# Substitutions in an antibody Fv against a DUF982 domain-containing protein

The target is a DUF982 domain-containing protein, or possibly one domain of it, with this sequence: MENGPDKGFQQPVVISLDQGGEPIAVRNTRQATDLLLTQWPARRGPRHRDAVDACLKVLDGHRSTVDARNAFIEAAEEAGILVGESAH

The site is mostly helical and mixes nonpolar side chains with charged ones, with a short loop between its helical stretches.

The starting Fv is: VH: EVQLVESGGGVVQPGRSLRLSCAASGFNLDLSLMHWVRQAPGKGLEWVAVIKLFSLGKYYADSVKGRFTISRDNSKSTLYLQMNNLRAEDTAVYYCARQSFELKGGYYTLVSGFPYWGQGTLVTVSS VL: QSVLTQPPSVSAAPGQKVTISCSGSSSNFASKLVSWYQQLPGTAPKLLIYDNDDRPSGIPDRFSGSKSGTSATLGITGLQTGDEADYYCGTGDDNNDYWVFGGGTKLTVL

A model of the two together, with the target as the first chain:
Amino acid sequence: MENGPDKGFQQPVVISLDQGGEPIAVRNTRQATDLLLTQWPARRGPRHRDAVDACLKVLDGHRSTVDARNAFIEAAEEAGILVGESAH
Amino acid sequence: EVQLVESGGGVVQPGRSLRLSCAASGFNLDLSLMHWVRQAPGKGLEWVAVIKLFSLGKYYADSVKGRFTISRDNSKSTLYLQMNNLRAEDTAVYYCARQSFELKGGYYTLVSGFPYWGQGTLVTVSS
Amino acid sequence: QSVLTQPPSVSAAPGQKVTISCSGSSSNFASKLVSWYQQLPGTAPKLLIYDNDDRPSGIPDRFSGSKSGTSATLGITGLQTGDEADYYCGTGDDNNDYWVFGGGTKLTVL
Repeated sequence: MENGPDKGFQQPVVISLDQGGEPIAVRNTRQATDLLLTQWPARRGPRHRDAVDACLKVLDGHRSTVDARNAFIEAAEEAGILVGESAH
Repeated sequence: EVQLVESGGGVVQPGRSLRLSCAASGFNLDLSLMHWVRQAPGKGLEWVAVIKLFSLGKYYADSVKGRFTISRDNSKSTLYLQMNNLRAEDTAVYYCARQSFELKGGYYTLVSGFPYWGQGTLVTVSS
Repeated sequence: QSVLTQPPSVSAAPGQKVTISCSGSSSNFASKLVSWYQQLPGTAPKLLIYDNDDRPSGIPDRFSGSKSGTSATLGITGLQTGDEADYYCGTGDDNNDYWVFGGGTKLTVL
């Protein structure tokens, strides 16, 4: 309930899926899950799997959105696509 | 175990509407790309529509765009295809299909294909 | 819209091997991932090959996939009468928003 889709990240995470591409502000766990599973760069490491696992647990109500956001940031750093951790 | 069961097919006149259902079990429906694929009698497979994760996107073949709407109700574990303004060429067996993820070498990867299919439901559009 | 071209039919004797081709019309076919499906008479399609050359669990290794340039190939060795079916190739675009199937190939085991 408190970790449902309406409970966004406390601050957006900004990524760019390709070099020079349009930045994406990632605002919640459902959006993060979709990016990780369907749009993520082909080069993937252990932080990608950790982020998927964390997001799935948040969607099941077993972890906080803070945990998913932190894991997502680490996955974005691993993939070299992190632009920023702030909303604006 | 994953199961997909289509229902709602039947005989209808051109210009009428029909809603197909696909009852899903054994997986979280919102965490799958779900597809409709049809096959006219004696013909090949034709992709119809997809609904993306969390219903964040819906896409349609040109032949049905504007007439068909894909949707799902995750609380009922059911995928739908609303078919309006039906035409004779819409006569087909309609399958629901699931595009899933797998762990490949320790990483989540979207399967580039449809590993799960229902058994289909027949729609016949005739005068 | 992409077009995938398959031969309408192929045939071979039990124990032999066949290949079924799938040719793409779009210039970016080389970067697409191809899947293959078997449809036995009166049944739903069954995934045989995905990601060009990967086999799902439960599919015997006498089914194989390959892809080069403008063409993908399904290989079947040790043909059995139970392999008599229609075979389809399929691809999605890069975002998995749009999909297309080949016209199908009828395999006859003589």

On the target, the helical parts of the site run from R30 to T38 and from P46 to L59, while R44 and G45 lie in the loop. Numbering is sequential along each chain and follows no antibody scheme. All structures and outcomes here are computed, not measured. Each variant is built on the best design so far, the incumbent, and compared with it.

## VH Y108V

VH Y108, in CDR-H3, packs against target L37, R49 and V52, makes a backbone hydrogen bond with R44 and hydrogen-bonds to target D53. After Y108V, the predicted affinity is lower. The variant has no reliably modelled binding mode, but valine presumably lacks the reach of the ring, and it has no hydroxyl to offer.

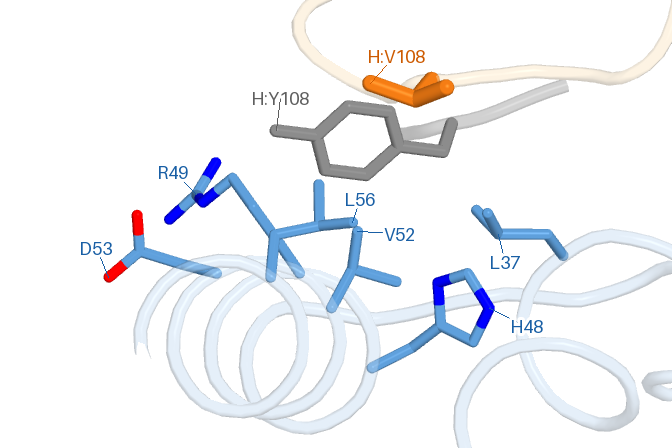
VH Y108V is shown with the old side chain in gray, the new one in orange, and target residues including L37, R49, V52 and D53 in blue. The close-ups each come from a single predicted structure, whose polar contacts are dashed; the text follows the consensus of the predictions, so the two can differ.

## VH L33H

VH L33, in CDR-H1, only grazes target T38. Histidine here is a predicted regression from the incumbent. The complex becomes too uncertain to interpret, and so light an original contact does not explain the loss.

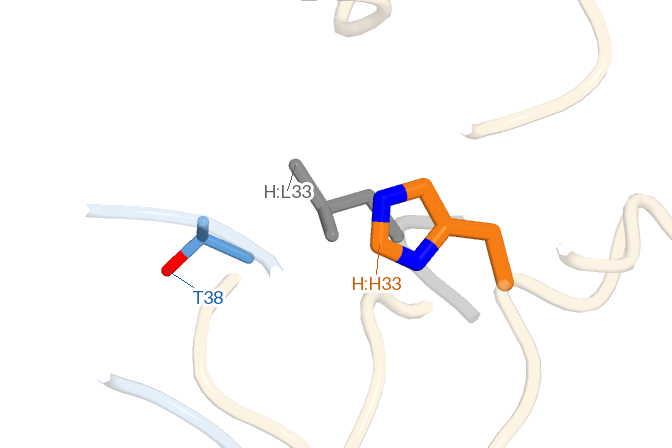
VH L33H is shown beside target T38.

## VL Y98R

VL Y98, in CDR-L3, has no consistent contact with the target. Grafting Y98R onto the incumbent leaves its modelled grip unchanged. Arginine finds no steady partner either, which probably explains why the added charge matters so little.

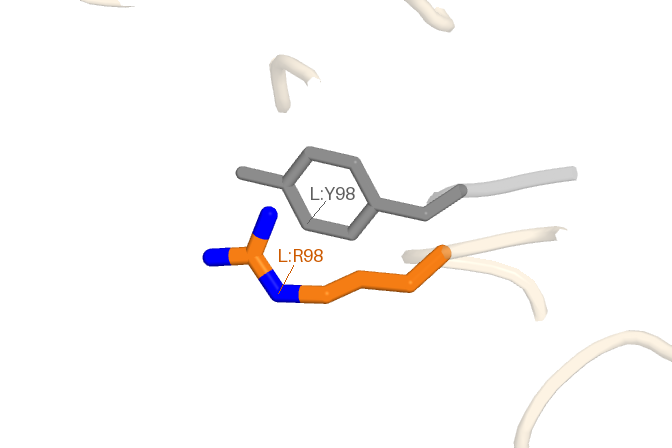
VL Y98R is shown with no target residue near enough to draw.

## VH F101L

VH F101, in CDR-H3, rests against target L37 and T38. The modelled interface after F101L is plausibly less stable, and the Fv can no longer be placed with confidence. Leucine is still hydrophobic, so the size or flat shape of the ring may be what counts.

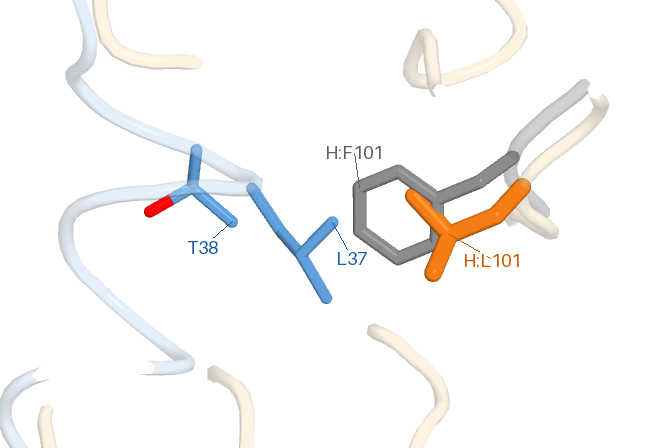
VH F101L is shown with target L37 and T38.

## VH F101E

Here the same ring over target L37 and T38 is exchanged for glutamate. Predicted binding is diminished, and no dependable arrangement emerges. As with leucine, losing the ring is a likely cause, and a carboxylate would also have to shed water to sit against target L37.

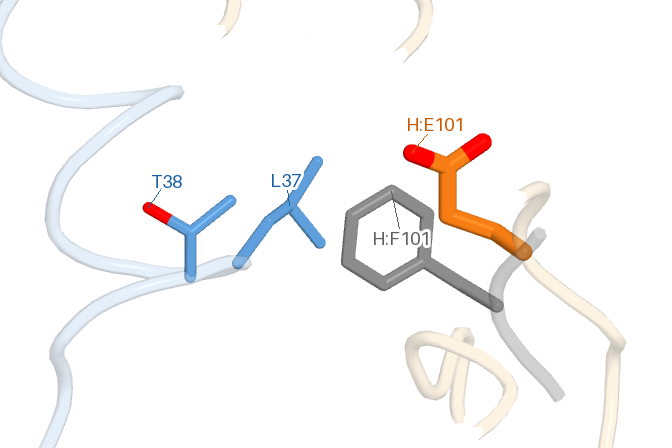
VH F101E is shown with target L37 and T38.

## VH T109D

VH T109, in CDR-H3, just brushes target R44. T109D is neutral for predicted binding, although the aspartate forms a salt bridge with R44. The attraction may only repay the cost of partly desolvating the charges, as often happens at an interface edge.

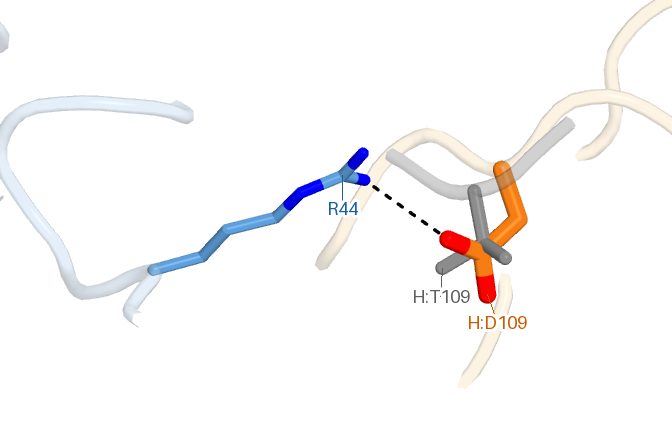
VH T109D is shown beside target R44.

## VL D97Q

VL D97, in CDR-L3, makes no lasting contact with the target. After D97Q, the computed affinity is about the same. Glutamine also stays unengaged, while elsewhere VH L53 picks up target T33 and VL N96 hydrogen-bonds to the backbone of target T38. These additions bring no evident benefit.

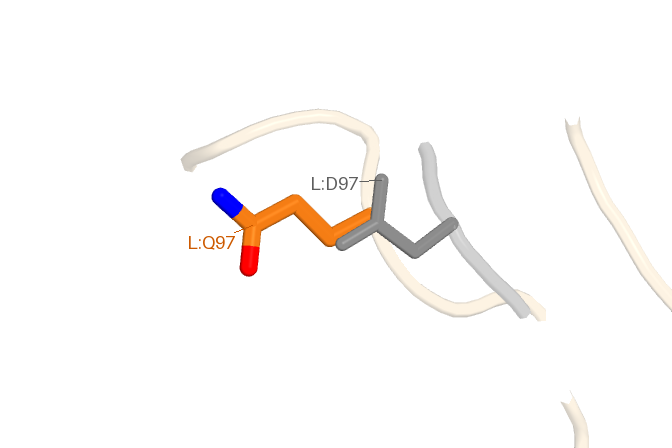
VL D97Q is shown with no target residue within drawing range.

## VH Y108S

Serine replaces the tyrosine that lies against target L37, R49 and V52 and bonds with R44 and D53. The prediction is a step down from the incumbent, with no trustworthy bound geometry. Neither a small hydroxyl-bearing residue nor the earlier valine stands in for tyrosine, which suggests that the position needs the ring's length and surface.

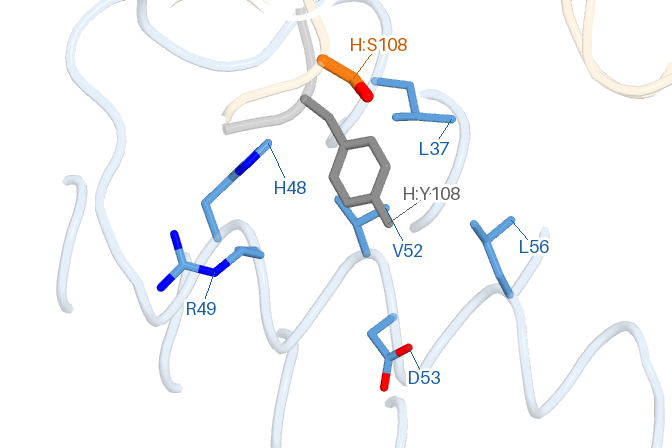
VH Y108S is shown among target L37, H48, R49, V52, D53 and L56.

## VH T109I

Isoleucine replaces the threonine that skims target R44. Grafted onto the incumbent, T109I leaves the predicted grip much as it was. Isoleucine meets R44 just as lightly, and with aspartate also tolerated, the position looks peripheral.

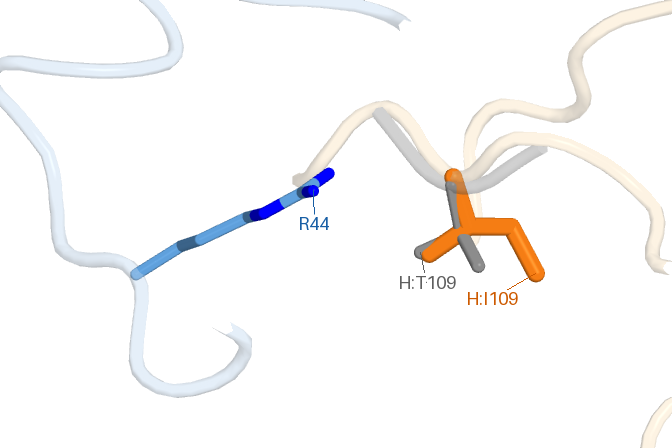
VH T109I is shown beside target R44.

## VH L53D

VH L53, in CDR-H2, sits against target D34, L37 and T38. With L53D, the computed interface is plausibly less stable, and the model settles on no convincing complex. The likely reason is that aspartate gives up nonpolar packing and brings a negative charge close to target D34.

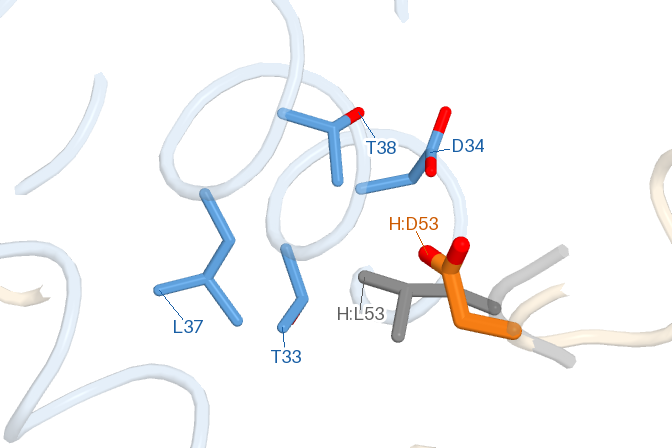
VH L53D is shown with target T33, D34, L37 and T38.

## VH F54D

Here aspartate replaces VH F54, the CDR-H2 ring that contacts target R30, T33 and L59. Binding is predicted to weaken, and the placement of the Fv becomes uncertain. Aspartate could in principle pair with R30, but the lost packing surface probably matters more.

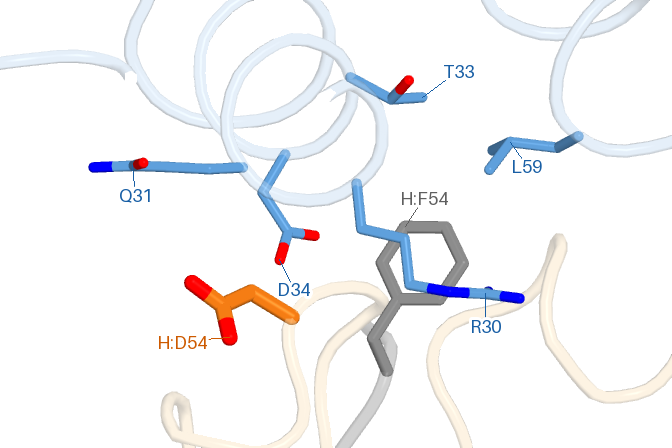
VH F54D is shown with target residues including R30, T33 and L59.

## VH L56F

VH L56, also in CDR-H2, leans on target D34. L56F is favorable for predicted binding and is carried forward as the new incumbent, replacing the starting design. Phenylalanine keeps the D34 contact and also reaches target R30. Aromatic rings pack well against arginine's long chain and flat guanidinium group, which may account for the gain.

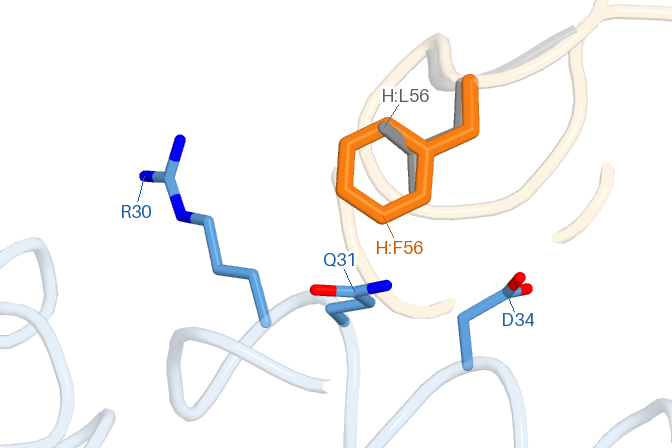
VH L56F is shown with target R30, Q31 and D34.

## VH F54Y

This substitution adds a hydroxyl to the ring that meets target R30, T33 and L59. After F54Y, the predicted affinity is far lower. Tyrosine keeps R30 and L59 but loses T33, while VH L53 gains target T33 and VH Y107 gains target P46.

That reshuffling hardly explains so large a drop. One possibility, consistent with F54D, is that this spot accommodates polar groups poorly.

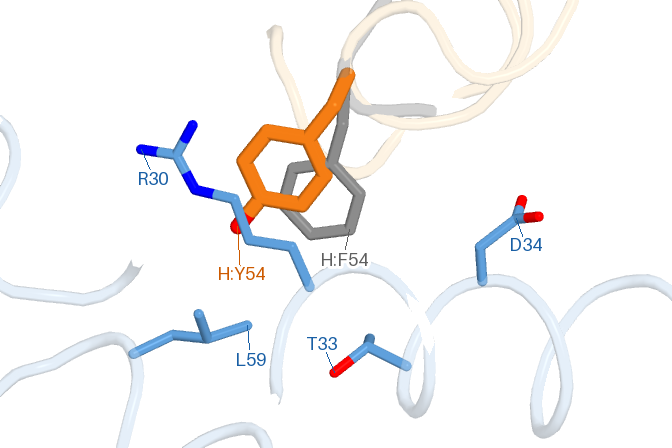
VH F54Y is shown with target R30, T33, D34 and L59.

## VL S31D

VL S31, in CDR-L1, has no regular partner on the target. S31D registers as essentially no change from the incumbent in predicted binding. Aspartate likewise makes no steady contact, so its charge is probably too remote to matter.

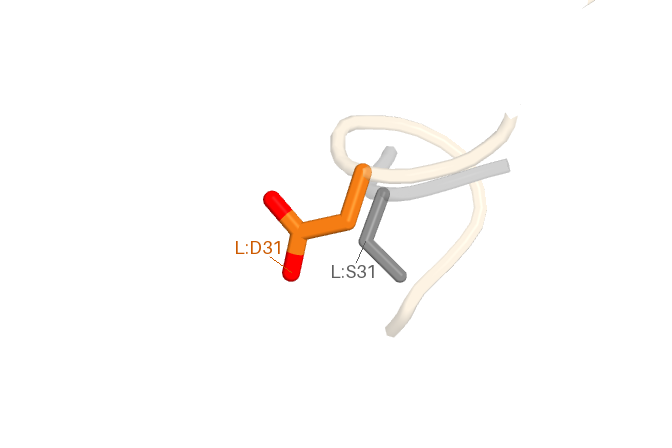
VL S31D is shown with no target residue close enough to include.

## VH L31I

VH L31, in CDR-H1, contacts target L56. Putting L31I into the incumbent leaves its expected hold about the same. Isoleucine retains that contact, apparently because a similarly sized hydrophobe serves despite its different branching.

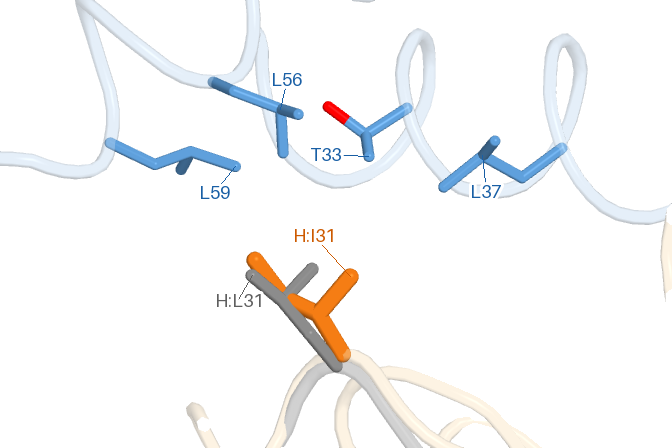
VH L31I is shown with target T33, L37, L56 and L59.

## VH G106Y

VH G106, in CDR-H3, has no side chain and makes a backbone hydrogen bond with target R49. The modelled interface after G106Y is plausibly far more stable, and this variant becomes the incumbent, with VH L56F retained.

The tyrosine lies against target G45 and P46, while VH G105 takes over the backbone bond to R49. Target H48 also joins in, packing with VH Y107 and forming a backbone hydrogen bond with VH Y108. Glycine and proline offer a good surface for an aromatic ring, so the gain probably combines direct packing with a better seated CDR-H3.

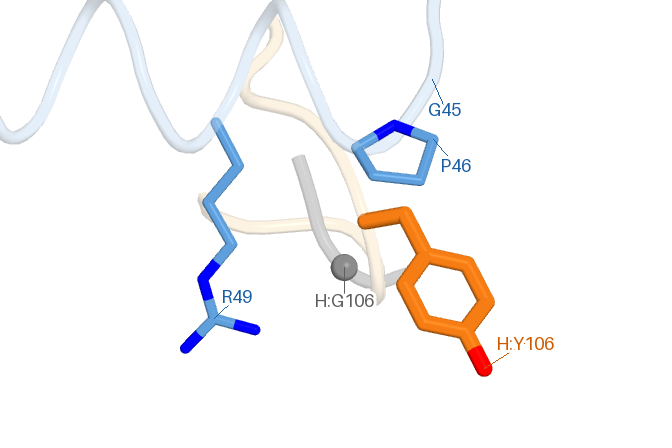
VH G106Y is shown with target G45, P46 and R49.

## VH L53E

Here glutamate replaces the leucine lying against target D34, L37 and T38. Predicted binding is sharply diminished, and no credible bound arrangement remains. As with aspartate, lost hydrophobic contact and repulsion from target D34 are the likely causes.

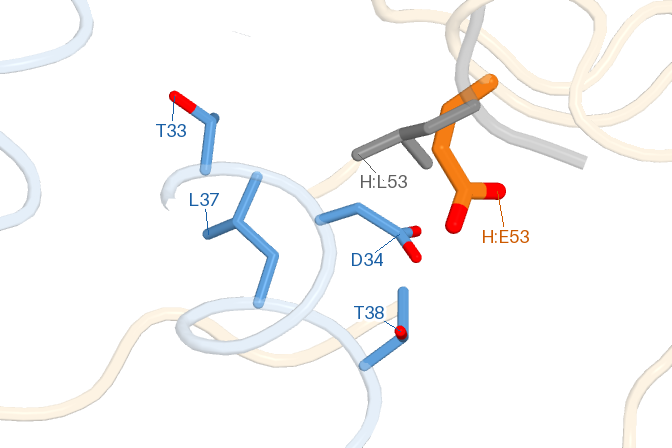
VH L53E is shown with target T33, D34, L37 and T38.

## The resulting design and the target's preferences

The best design carries VH L56F/G106Y and an unchanged VL: VH: EVQLVESGGGVVQPGRSLRLSCAASGFNLDLSLMHWVRQAPGKGLEWVAVIKLFSFGKYYADSVKGRFTISRDNSKSTLYLQMNNLRAEDTAVYYCARQSFELKGYYYTLVSGFPYWGQGTLVTVSS VL: QSVLTQPPSVSAAPGQKVTISCSGSSSNFASKLVSWYQQLPGTAPKLLIYDNDDRPSGIPDRFSGSKSGTSATLGITGLQTGDEADYYCGTGDDNNDYWVFGGGTKLTVL

It is predicted to bind far better than the starting Fv, although confidence in its modelled interface is only moderate.

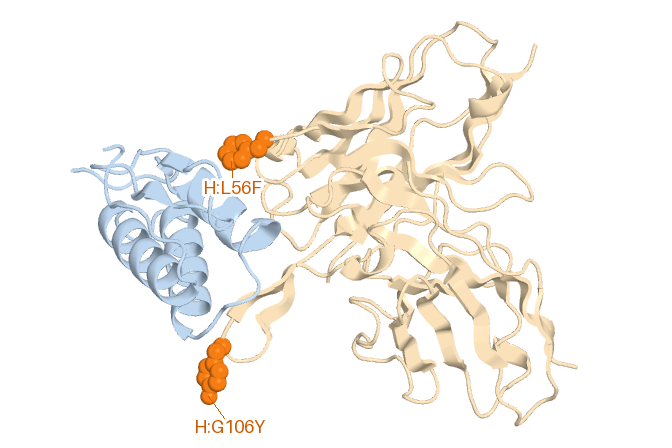
The whole final complex is shown with the target in pale blue, the binder in pale orange, and the VH L56F/G106Y side chains as orange spheres.

The predictions favor an interface carried by aromatic and hydrophobic residues in CDR-H2 and CDR-H3. In CDR-H2, that means leucine at VH 53 against target D34, L37 and T38, and phenylalanines at VH 54 and 56 near target R30. In CDR-H3, it means phenylalanine at VH 101 over target L37 and T38, tyrosine at VH 106 on target G45 and P46, and tyrosine at VH 108 spanning target L37, R49, V52 and D53.

There is more freedom at VH 31, which takes leucine or isoleucine, and at VH 109, which takes threonine, aspartate or isoleucine. The substitutions tried in VL make little predicted difference.

The predictions argue against acidic residues at VH 53, 54 and 101, smaller replacements for the rings at VH 101 and 108, histidine at VH 33, and even tyrosine at VH 54. Despite the charged residues in this site, the computed gains come from adding aromatic surface beside existing contacts.